Mutating a nanobody against cysteine dioxygenase

The target is cysteine dioxygenase from Mesangiospermae: MGPGTVPPPKDVGTMRSYLDKMRPEDFGLSADLEFFKTSSPVNGNPTIAYATIYSCDNFSMCMFFLPPTAVIPLHNHPGMTVFSKLLLGTMHITSYDFVDPSISDEATPSNFKLARLVVDSDFTAPCKTCTLYPASGGNMHTFRAITPCAVLDVLGPPYSKEDDRDCTYYRASPYSRISDEFVDRDGERDNDLYLLEEIEVPQELKMMRVLSWIFLSC

The starting nanobody, numbered sequentially rather than by an antibody scheme: QVQLQESGGGLVQPGGSLRLSCAASGRTVDEIAVSWFRQAPGKEREFVAVADWGGFPPFYADSVQGRFTVSRDDAKNTVYLQMNSLKPEDTAVYYCAIDVFIEFGMFTIYWGQGTQVTVSA

The predicted pose of the binder on its target:
Amino acid sequence: MGPGTVPPPKDVGTMRSYLDKMRPEDFGLSADLEFFKTSSPVNGNPTIAYATIYSCDNFSMCMFFLPPTAVIPLHNHPGMTVFSKLLLGTMHITSYDFVDPSISDEATPSNFKLARLVVDSDFTAPCKTCTLYPASGGNMHTFRAITPCAVLDVLGPPYSKEDDRDCTYYRASPYSRISDEFVDRDGERDNDLYLLEEIEVPQELKMMRVLSWIFLSC
Amino acid sequence: QVQLQESGGGLVQPGGSLRLSCAASGRTVDEIAVSWFRQAPGKEREFVAVADWGGFPPFYADSVQGRFTVSRDDAKNTVYLQMNSLKPEDTAVYYCAIDVFIEFGMFTIYWGQGTQVTVSA
Repeated sequence: MGPGTVPPPKDVGTMRSYLDKMRPEDFGLSADLEFFKTSSPVNGNPTIAYATIYSCDNFSMCMFFLPPTAVIPLHNHPGMTVFSKLLLGTMHITSYDFVDPSISDEATPSNFKLARLVVDSDFTAPCKTCTLYPASGGNMHTFRAITPCAVLDVLGPPYSKEDDRDCTYYRASPYSRISDEFVDRDGERDNDLYLLEEIEVPQELKMMRVLSWIFLSC
Repeated sequence: QVQLQESGGGLVQPGGSLRLSCAASGRTVDEIAVSWFRQAPGKEREFVAVADWGGFPPFYADSVQGRFTVSRDDAKNTVYLQMNSLKPEDTAVYYCAIDVFIEFGMFTIYWGQGTQVTVSA
């Protein structure tokens, strides 16, 4: 599949089937990894480790290691389909999708975009693979580790500044509309709407690439 | 910004040993995973080893496993590559490097200047 293309439903199902069968022992993973025992900063976000397992122009496969309390801040996946498999631990996931601009209140500032909450839940491995798409499935998400976590992501295609697929970061705040007439018809409630403000990459987001015989040889 | 400076290269006979140093500035070596690469004439740079970081063990290319050892001195902000049982095929310019996260989809590799290792009778 080329950049910005959504894979056919059969290919999506095939990828999810493979990922759903994966176990932490397939990668030599356990909660006992010494990395997960590093002390957390009093005021900071713990460093997140990542490893690239495979990468080409059409997709990439990466593993993220989150110590308890670590946060991957709210960010988007422009023109991308992403599969996320939580291999280890318990993680809180919050996700959003932008709403149709015709739904937006005209009072909404131009540097904000209105979004609908898709997921706001704890997930504990083993669980099914999550899939997001360019405009659905919770294209913007944030992860917060409750326990030591390992997440395997497959991105199709990868981020690319050259192909105008930059990562954008957001701050979400609850949105209350002045009028209820826009949302009652579909059973949607105002309390699932959020304003997403574009922000610079958060300084507390710290990642370090790791190479390990265990992860590269599995 | 981070700067890396290699030292300790030289001429050595087959079977000999050398210890390379990678002195870092701008970042502390306990916060970054310092790697060693090498480049022989006419070949691409290849991975040699990466120092332990964050509880992840060090990792070595197959061609040097068992002969090379990477270590870290946090007080001197320096990473070492101990090279034993050297062979002529180990002849290369050795670089230390780090892969620095900028944002999703954007990483920058900082390279040192390199230090020449020559293994010859």

All structures and effects on binding described here are computed predictions, not laboratory measurements.

The first design is Phe56→Met/Pro57→Ser, in the binder's CDR2. Phe56 sits against the target's Phe35, Ala49, Phe65 and Val210, while Pro57 has no consistent partner. This binder is predicted to be a much weaker hit than the starting nanobody, which remains the running best. It cannot be placed reliably on the target. A flexible methionine may fill the hydrophobic patch less well than a ring, or losing proline may loosen the loop.

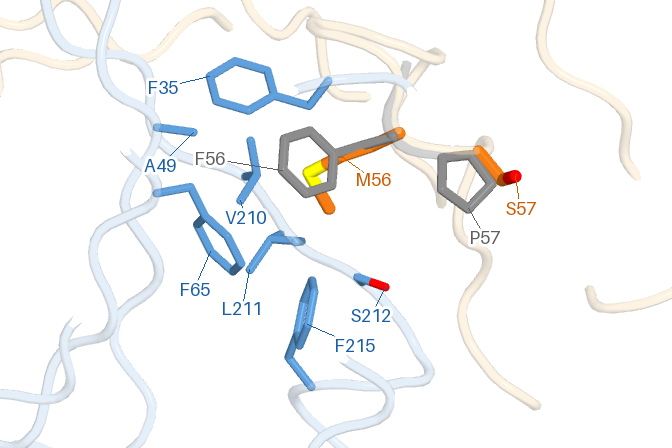
Phe56→Met/Pro57→Ser laid onto the earlier pose, with old side chains gray, new ones orange and target residues blue, including Phe35, Ala49, Phe65 and Val210. Throughout, dashed lines are the polar contacts of just the one model drawn; the text follows the consensus of the predictions, so the two can differ.

Next is Phe104→Thr, in CDR3. The phenylalanine occupies a pocket formed by target Phe64, Ile72, His75, Tyr159, Cys167, Tyr169 and Met207, and its backbone hydrogen-bonds to Tyr169. With this mutation, affinity is expected to decrease. No dependable binding mode emerges, plausibly because threonine is too short and polar for such a hydrophobic pocket.

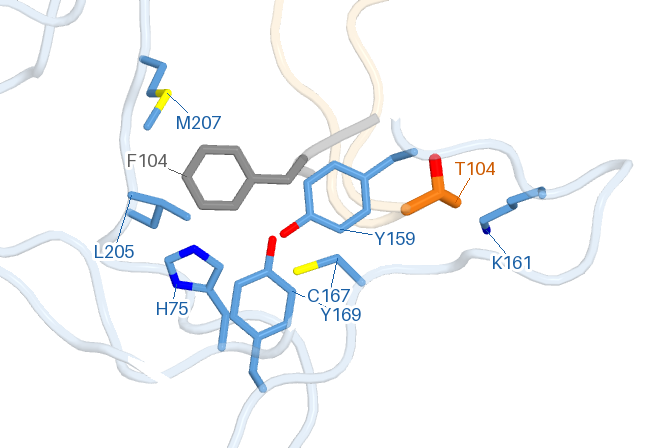
Phe104→Thr laid onto the earlier pose, near target His75, Tyr159, Tyr169 and Met207.

Phe104→Leu replaces the same pocket-filling ring with a branched aliphatic side chain. In the prediction it seems to help binding, and it becomes the running best. Leu104 keeps target His75, Cys167, Tyr169 and Met207, along with the backbone hydrogen bond. It gives up Phe64, Ile72 and Tyr159 and picks up Leu205. Leucine may fit more comfortably than the ring while supplying the nonpolar bulk that threonine lacks.

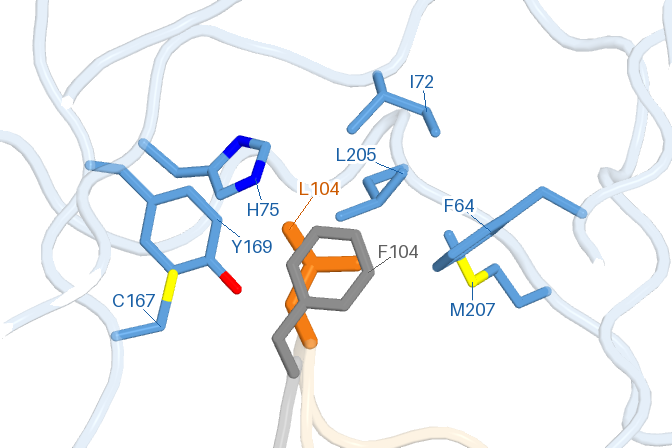
Phe104→Leu among target His75, Cys167, Tyr169, Leu205 and Met207.

On that background comes Gly54→Leu/Leu104→Tyr. Gly54 in CDR2 makes a backbone-to-backbone hydrogen bond with target Phe35, and Leu104 lies in the pocket just described. For this variant, the predicted strength of binding shrinks sharply, and no trustworthy complex results. Tyrosine could be too large or polar for the pocket, and leucine could crowd the close backbone approach at position 54. Their effects cannot be separated.

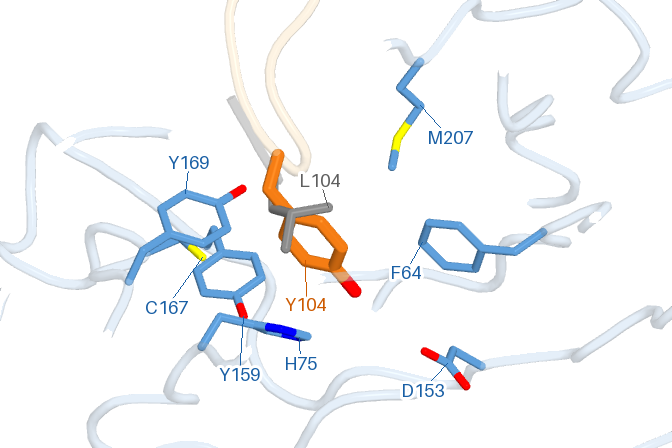
Leu104→Tyr with target Phe64, His75, Asp153, Tyr159 and Tyr169.

Gly54→Ser/Phe56→Leu alters both the glycine bonded to target Phe35 and the ring resting on target Phe35, Ala49, Phe65 and Val210. The modelled hold on the target is looser. The binder shifts: Ser54 loses the hydrogen bond and only grazes target Thr38, while Leu56 reaches just Glu34 and Phe35. Contacts appear with target Phe215 and Ile72, but binder Ile32, Val50 and Trp53 let go of target Met208, Leu211 and Ala49, respectively. The original pair probably helps set how the whole binder sits.

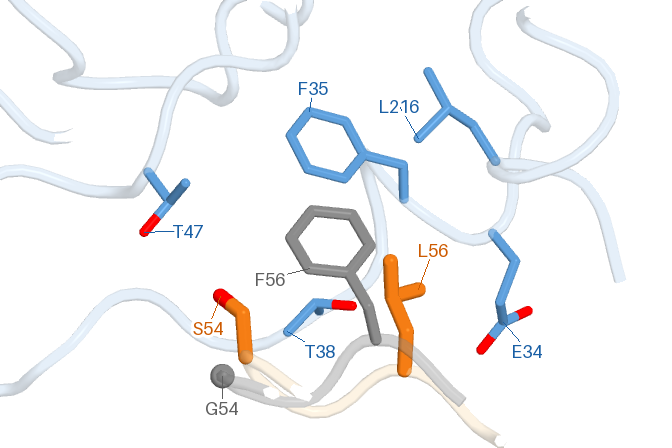
Gly54→Ser/Phe56→Leu near target Glu34, Phe35 and Thr38, with the old binder laid onto the new pose.

Phe101→Met/Phe107→Ser exchanges two CDR3 rings. Phe101 touches target Leu205 and Met207, and Phe107 lies against target Tyr50, Met207 and Arg209. The binder is computed to be a weaker hit than the running best. Met101 still finds Met207 and adds Tyr50, but Ser107 makes no lasting contact, and binder Glu103 comes off target Tyr169. The surface vacated at 107 is a plausible cause, though this design alone cannot establish that.

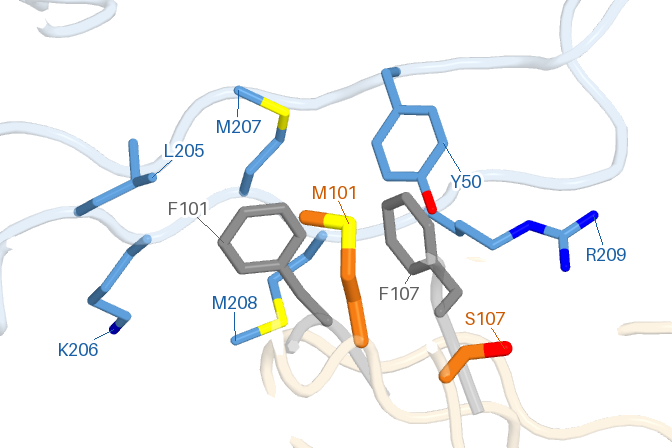
Phe101→Met/Phe107→Ser beside target Tyr50, Leu205, Met207 and Arg209.

In Val50→Pro/Phe56→Met, the outgoing CDR2 valine touches target Leu211, and the ring covers the target patch around Phe35 and Val210. Predicted affinity decreases. Pro50 has no stable partner, and Met56 moves over to target Leu29 and Leu33 as the binder repositions. Binder Trp53 trades target Thr47 for Phe65, and binder Ile32 loses target Met208. Proline may distort the strand leading into the loop, and methionine may anchor it less firmly.

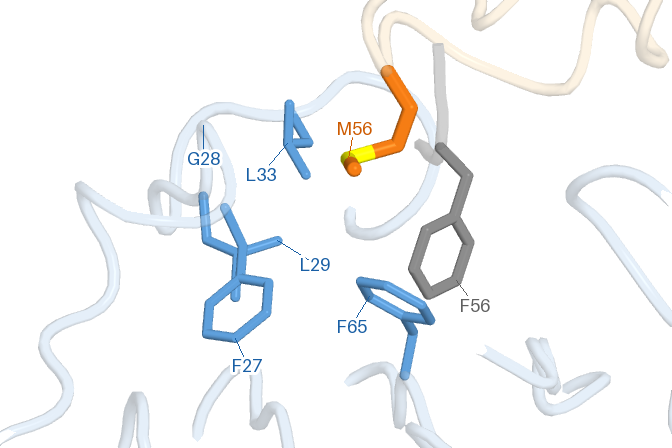
Phe56→Met near target Leu29, Leu33 and Phe65, with the old binder laid onto the new pose.

Trp53→Tyr changes a CDR2 residue that spans target Phe35, Thr47, Ala49, Met208 and Val210. As modelled, this seems to hurt binding. Tyr53 retains only Met208, and binder Ile32 loses its own contact with that methionine. The broad indole apparently bridges separate stretches of the target chain in a way a single ring cannot.

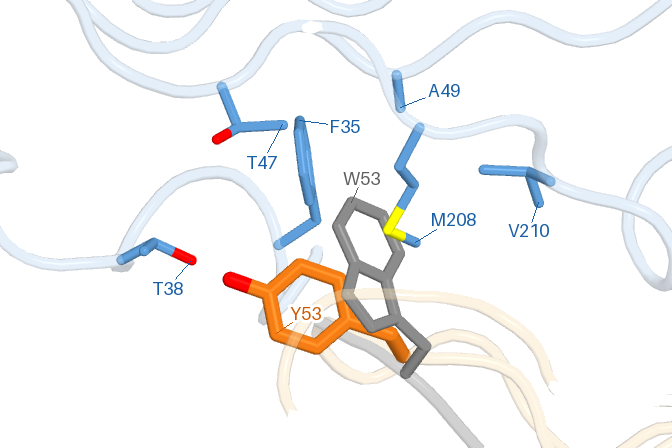
Trp53→Tyr with target Phe35, Thr47, Ala49, Met208 and Val210.

Glu103→Thr/Met106→Arg returns to CDR3. In the running best, Glu103 leans on target Tyr169 and Val201, and Met106 on target Lys161. The computed strength of binding grows, so both mutations join Leu104 in the running best. Thr103 hydrogen-bonds to Tyr169, and Arg106 forms a salt bridge with target Asp166, although it also sits near the positive Lys161. Binder Phe59 gains target Leu211, and Leu104 gains target Phe64. The new polar pairings presumably outweigh the repulsion, but neither mutation can be credited alone.

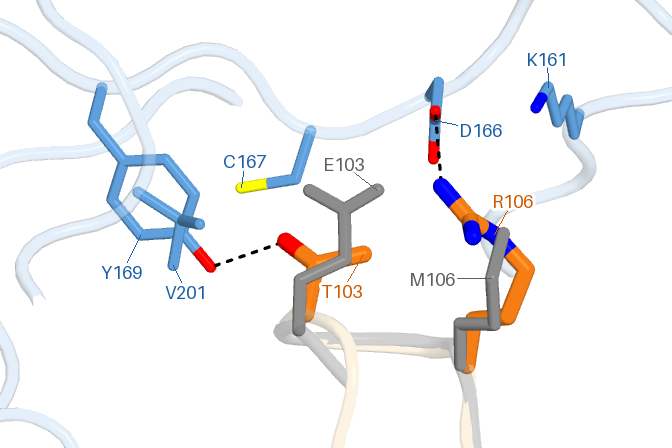
Glu103→Thr/Met106→Arg with target Lys161, Asp166, Tyr169 and Val201.

Gly55→Ser adds a small side chain where CDR2 only brushes target Glu34 and Phe35. The predicted effect is a looser hold. Ser55 meets target Thr38, but binder Phe56 loses target Phe65 and binder Phe59 loses target Leu211. Glycine may allow a loop shape that seats those nearby rings, which would matter more than a new local contact.

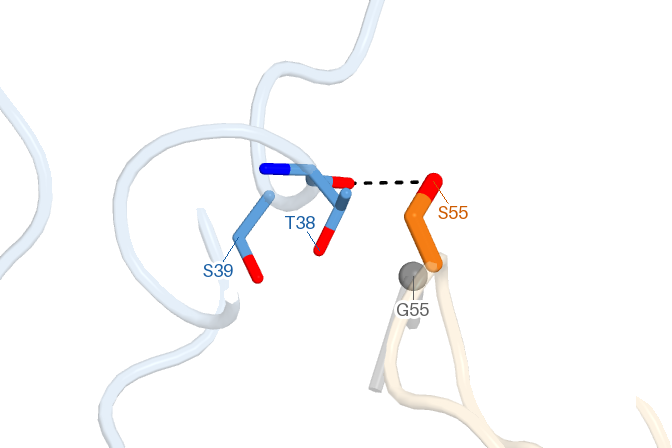
Gly55→Ser beside target Thr38 and Ser39, with the old binder laid onto the new pose.

Phe56→Asn/Ile102→Ser makes two hydrophobic positions polar. Phe56 now touches target Phe215 as well as Phe35, Ala49, Phe65 and Val210, whereas Ile102 in CDR3 just skims target Val201. This binder is predicted to be a far weaker hit than the running best. Its placement is too uncertain to read contacts from. Asparagine would be a poor match for that greasy patch, though the serine may contribute too.

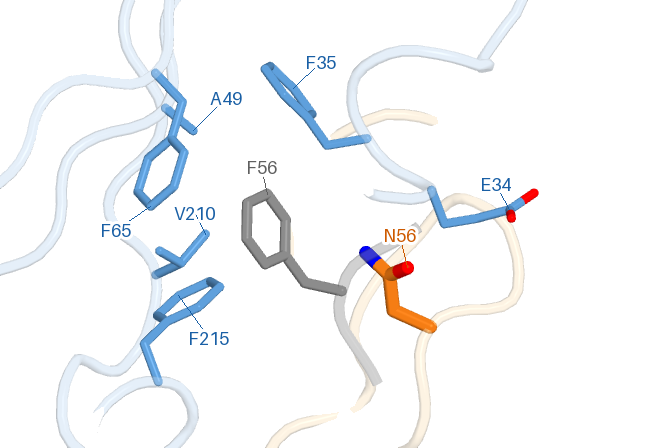
Phe56→Asn laid onto the earlier pose, among target Phe35, Ala49, Phe65, Val210 and Phe215.

Phe107→Leu replaces the binder ring lying on target Tyr50, Met207 and Arg209. Affinity is expected to drop steeply, and no reliable docking remains. A flat aromatic face may suit the tyrosine and arginine in a way leucine does not. Without dependable contacts, it is unclear why the setback is larger than in the earlier design containing Ser107, which had a different background.

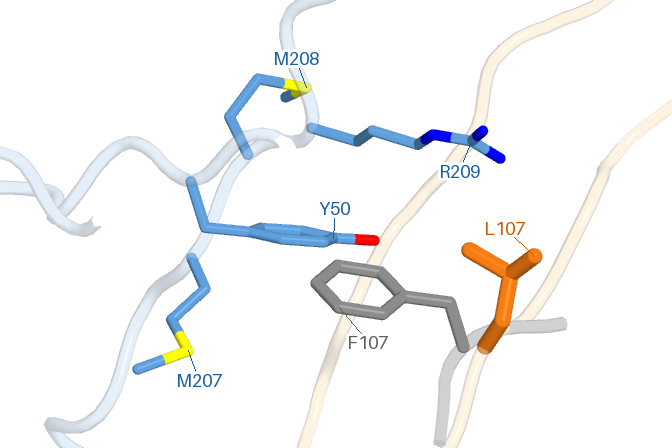
Phe107→Leu with target Tyr50, Met207, Met208 and Arg209.

Phe101→Met now appears alone, at the binder position touching target Leu205 and Met207. It seems not to matter for predicted binding, and the running best keeps Phe101. Met101 holds Met207 but not Leu205. Elsewhere gains offset losses: binder Glu31 hydrogen-bonds to target Thr47, for example, while Phe56 leaves target Ala49. Position 101 appears to accept another hydrophobic side chain, which points to Ser107 as the likelier liability in the earlier pair.

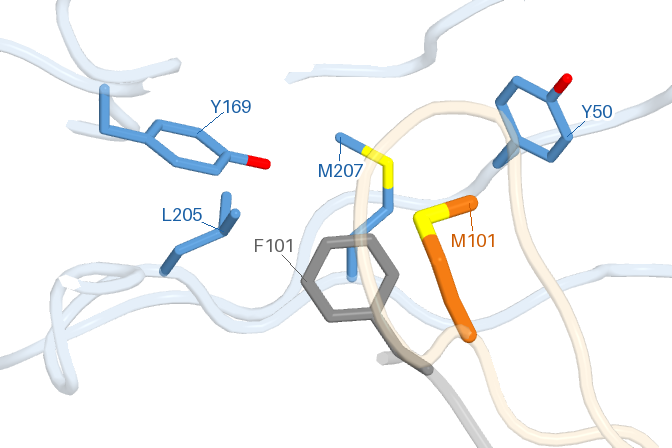
Phe101→Met near target Tyr50, Tyr169, Leu205 and Met207.

Gly54→Trp/Phe56→Ile changes a glycine now in light contact with target Glu34, Phe35 and Thr38, together with the ring on the adjacent hydrophobic patch. The modelled strength of binding shrinks greatly. Trp54 reaches target Pro41, and Ile56 keeps only Phe35. Binder Phe59 gains target Phe215, but Ile32 and Ala33 in CDR1 lose target Met208, and binder Val50 loses target Leu211. Added bulk at 54 and reduced coverage at 56 may together unseat this face of the binder.

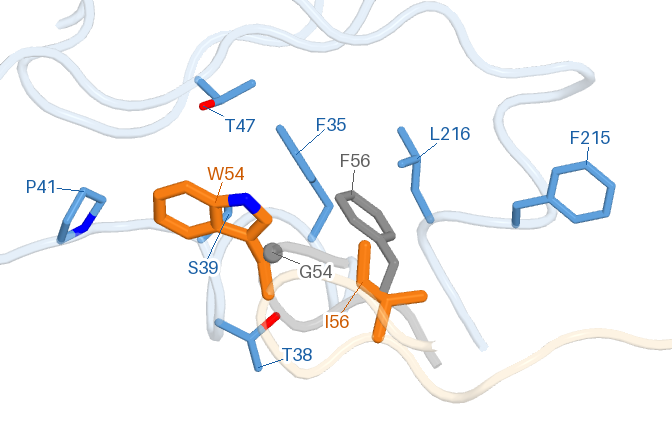
Gly54→Trp/Phe56→Ile near target Phe35, Thr38 and Pro41, with the old binder laid onto the new pose.

Gly55→Asp puts a charge at the binder position that skirts target Glu34 and Phe35. The computed hold is much looser. Asp55 presses against Glu34, bringing negative charges together. Binder Asp52 gains hydrogen bonds to the target backbone at Leu211 and Ser212, but binder Ala33, Phe47 and Phe56 lose target Met208, Leu211 and Phe65, respectively. Since serine is also unfavorable here, repulsion probably adds to the cost of giving up glycine.

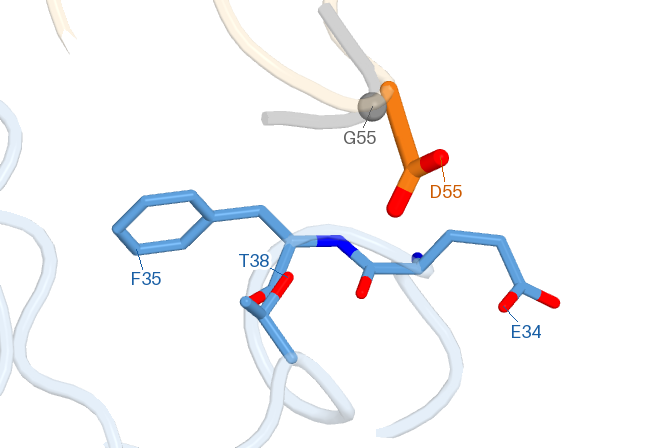
Gly55→Asp beside target Glu34, Phe35 and Thr38.

Phe101→Glu swaps the binder ring on target Leu205 and Met207 for an acid. The result is predicted to be a much weaker hit than the running best. Glu101 touches only Met207, binder Phe107 loses that same residue, and binder Phe47 loses target Leu211. Methionine at 101 has the same reduced footprint without a penalty, so the likely problem is a charge placed against nonpolar surface.

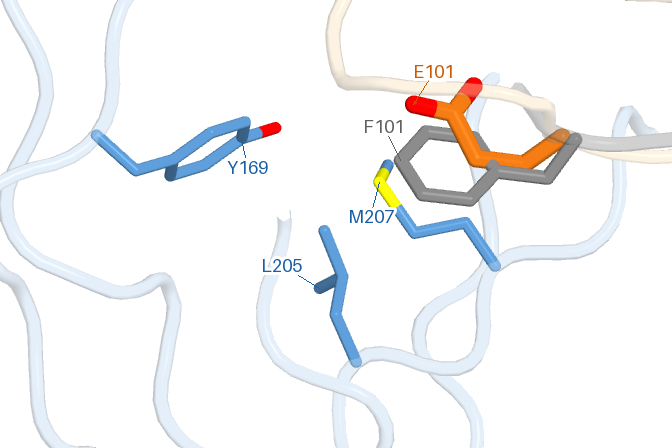
Phe101→Glu with target Tyr169, Leu205 and Met207.

The best design overall carries Glu103→Thr/Phe104→Leu/Met106→Arg. It is predicted to bind far better than the starting nanobody, with a confidently modelled interface.

Its sequence is: QVQLQESGGGLVQPGGSLRLSCAASGRTVDEIAVSWFRQAPGKEREFVAVADWGGFPPFYADSVQGRFTVSRDDAKNTVYLQMNSLKPEDTAVYYCAIDVFITLGRFTIYWGQGTQVTVSA

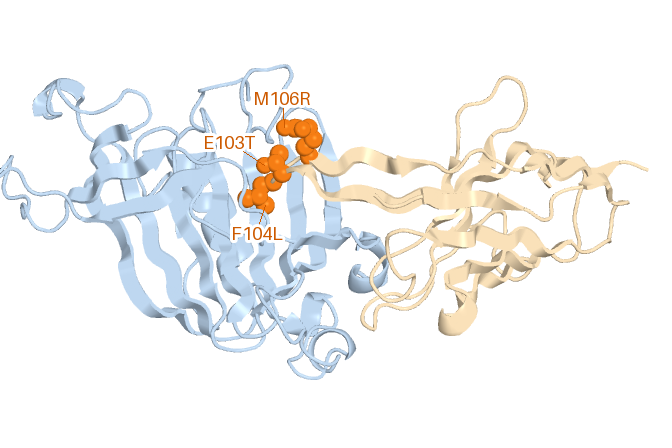
The whole final complex, with the target pale blue, the binder pale orange and the side chains that differ from the start as orange spheres.

The predictions favor a binder that covers this target's hydrophobic surface from both CDR2 and CDR3. In CDR2, that means Trp53 and Phe56 over target Phe35, Ala49 and Val210. Tyrosine falls short at 53, and every design replacing Phe56 fares worse, although each includes a second mutation. Glycine is preferred at 55 and possibly at 54, where the evidence also comes only from pairs. Around them, binder Ile32 and Ala33 meet target Met208, and binder Phe47, Val50 and Phe59 gather on target Leu211.

In CDR3, the predictions favor a medium-sized aliphatic residue at 104 for the pocket by target His75 and Tyr169, an aromatic ring at 107, and a hydrophobic residue such as phenylalanine or methionine at 101. Polar side chains belong where they have partners: binder Asp99 with target Arg209, and binder Thr103 and Arg106, as a pair, with target Tyr169 and Asp166. The things to avoid are acids at 55 or 101, a small polar residue at 104, and smaller replacements for the rings at 53, 56 and 107.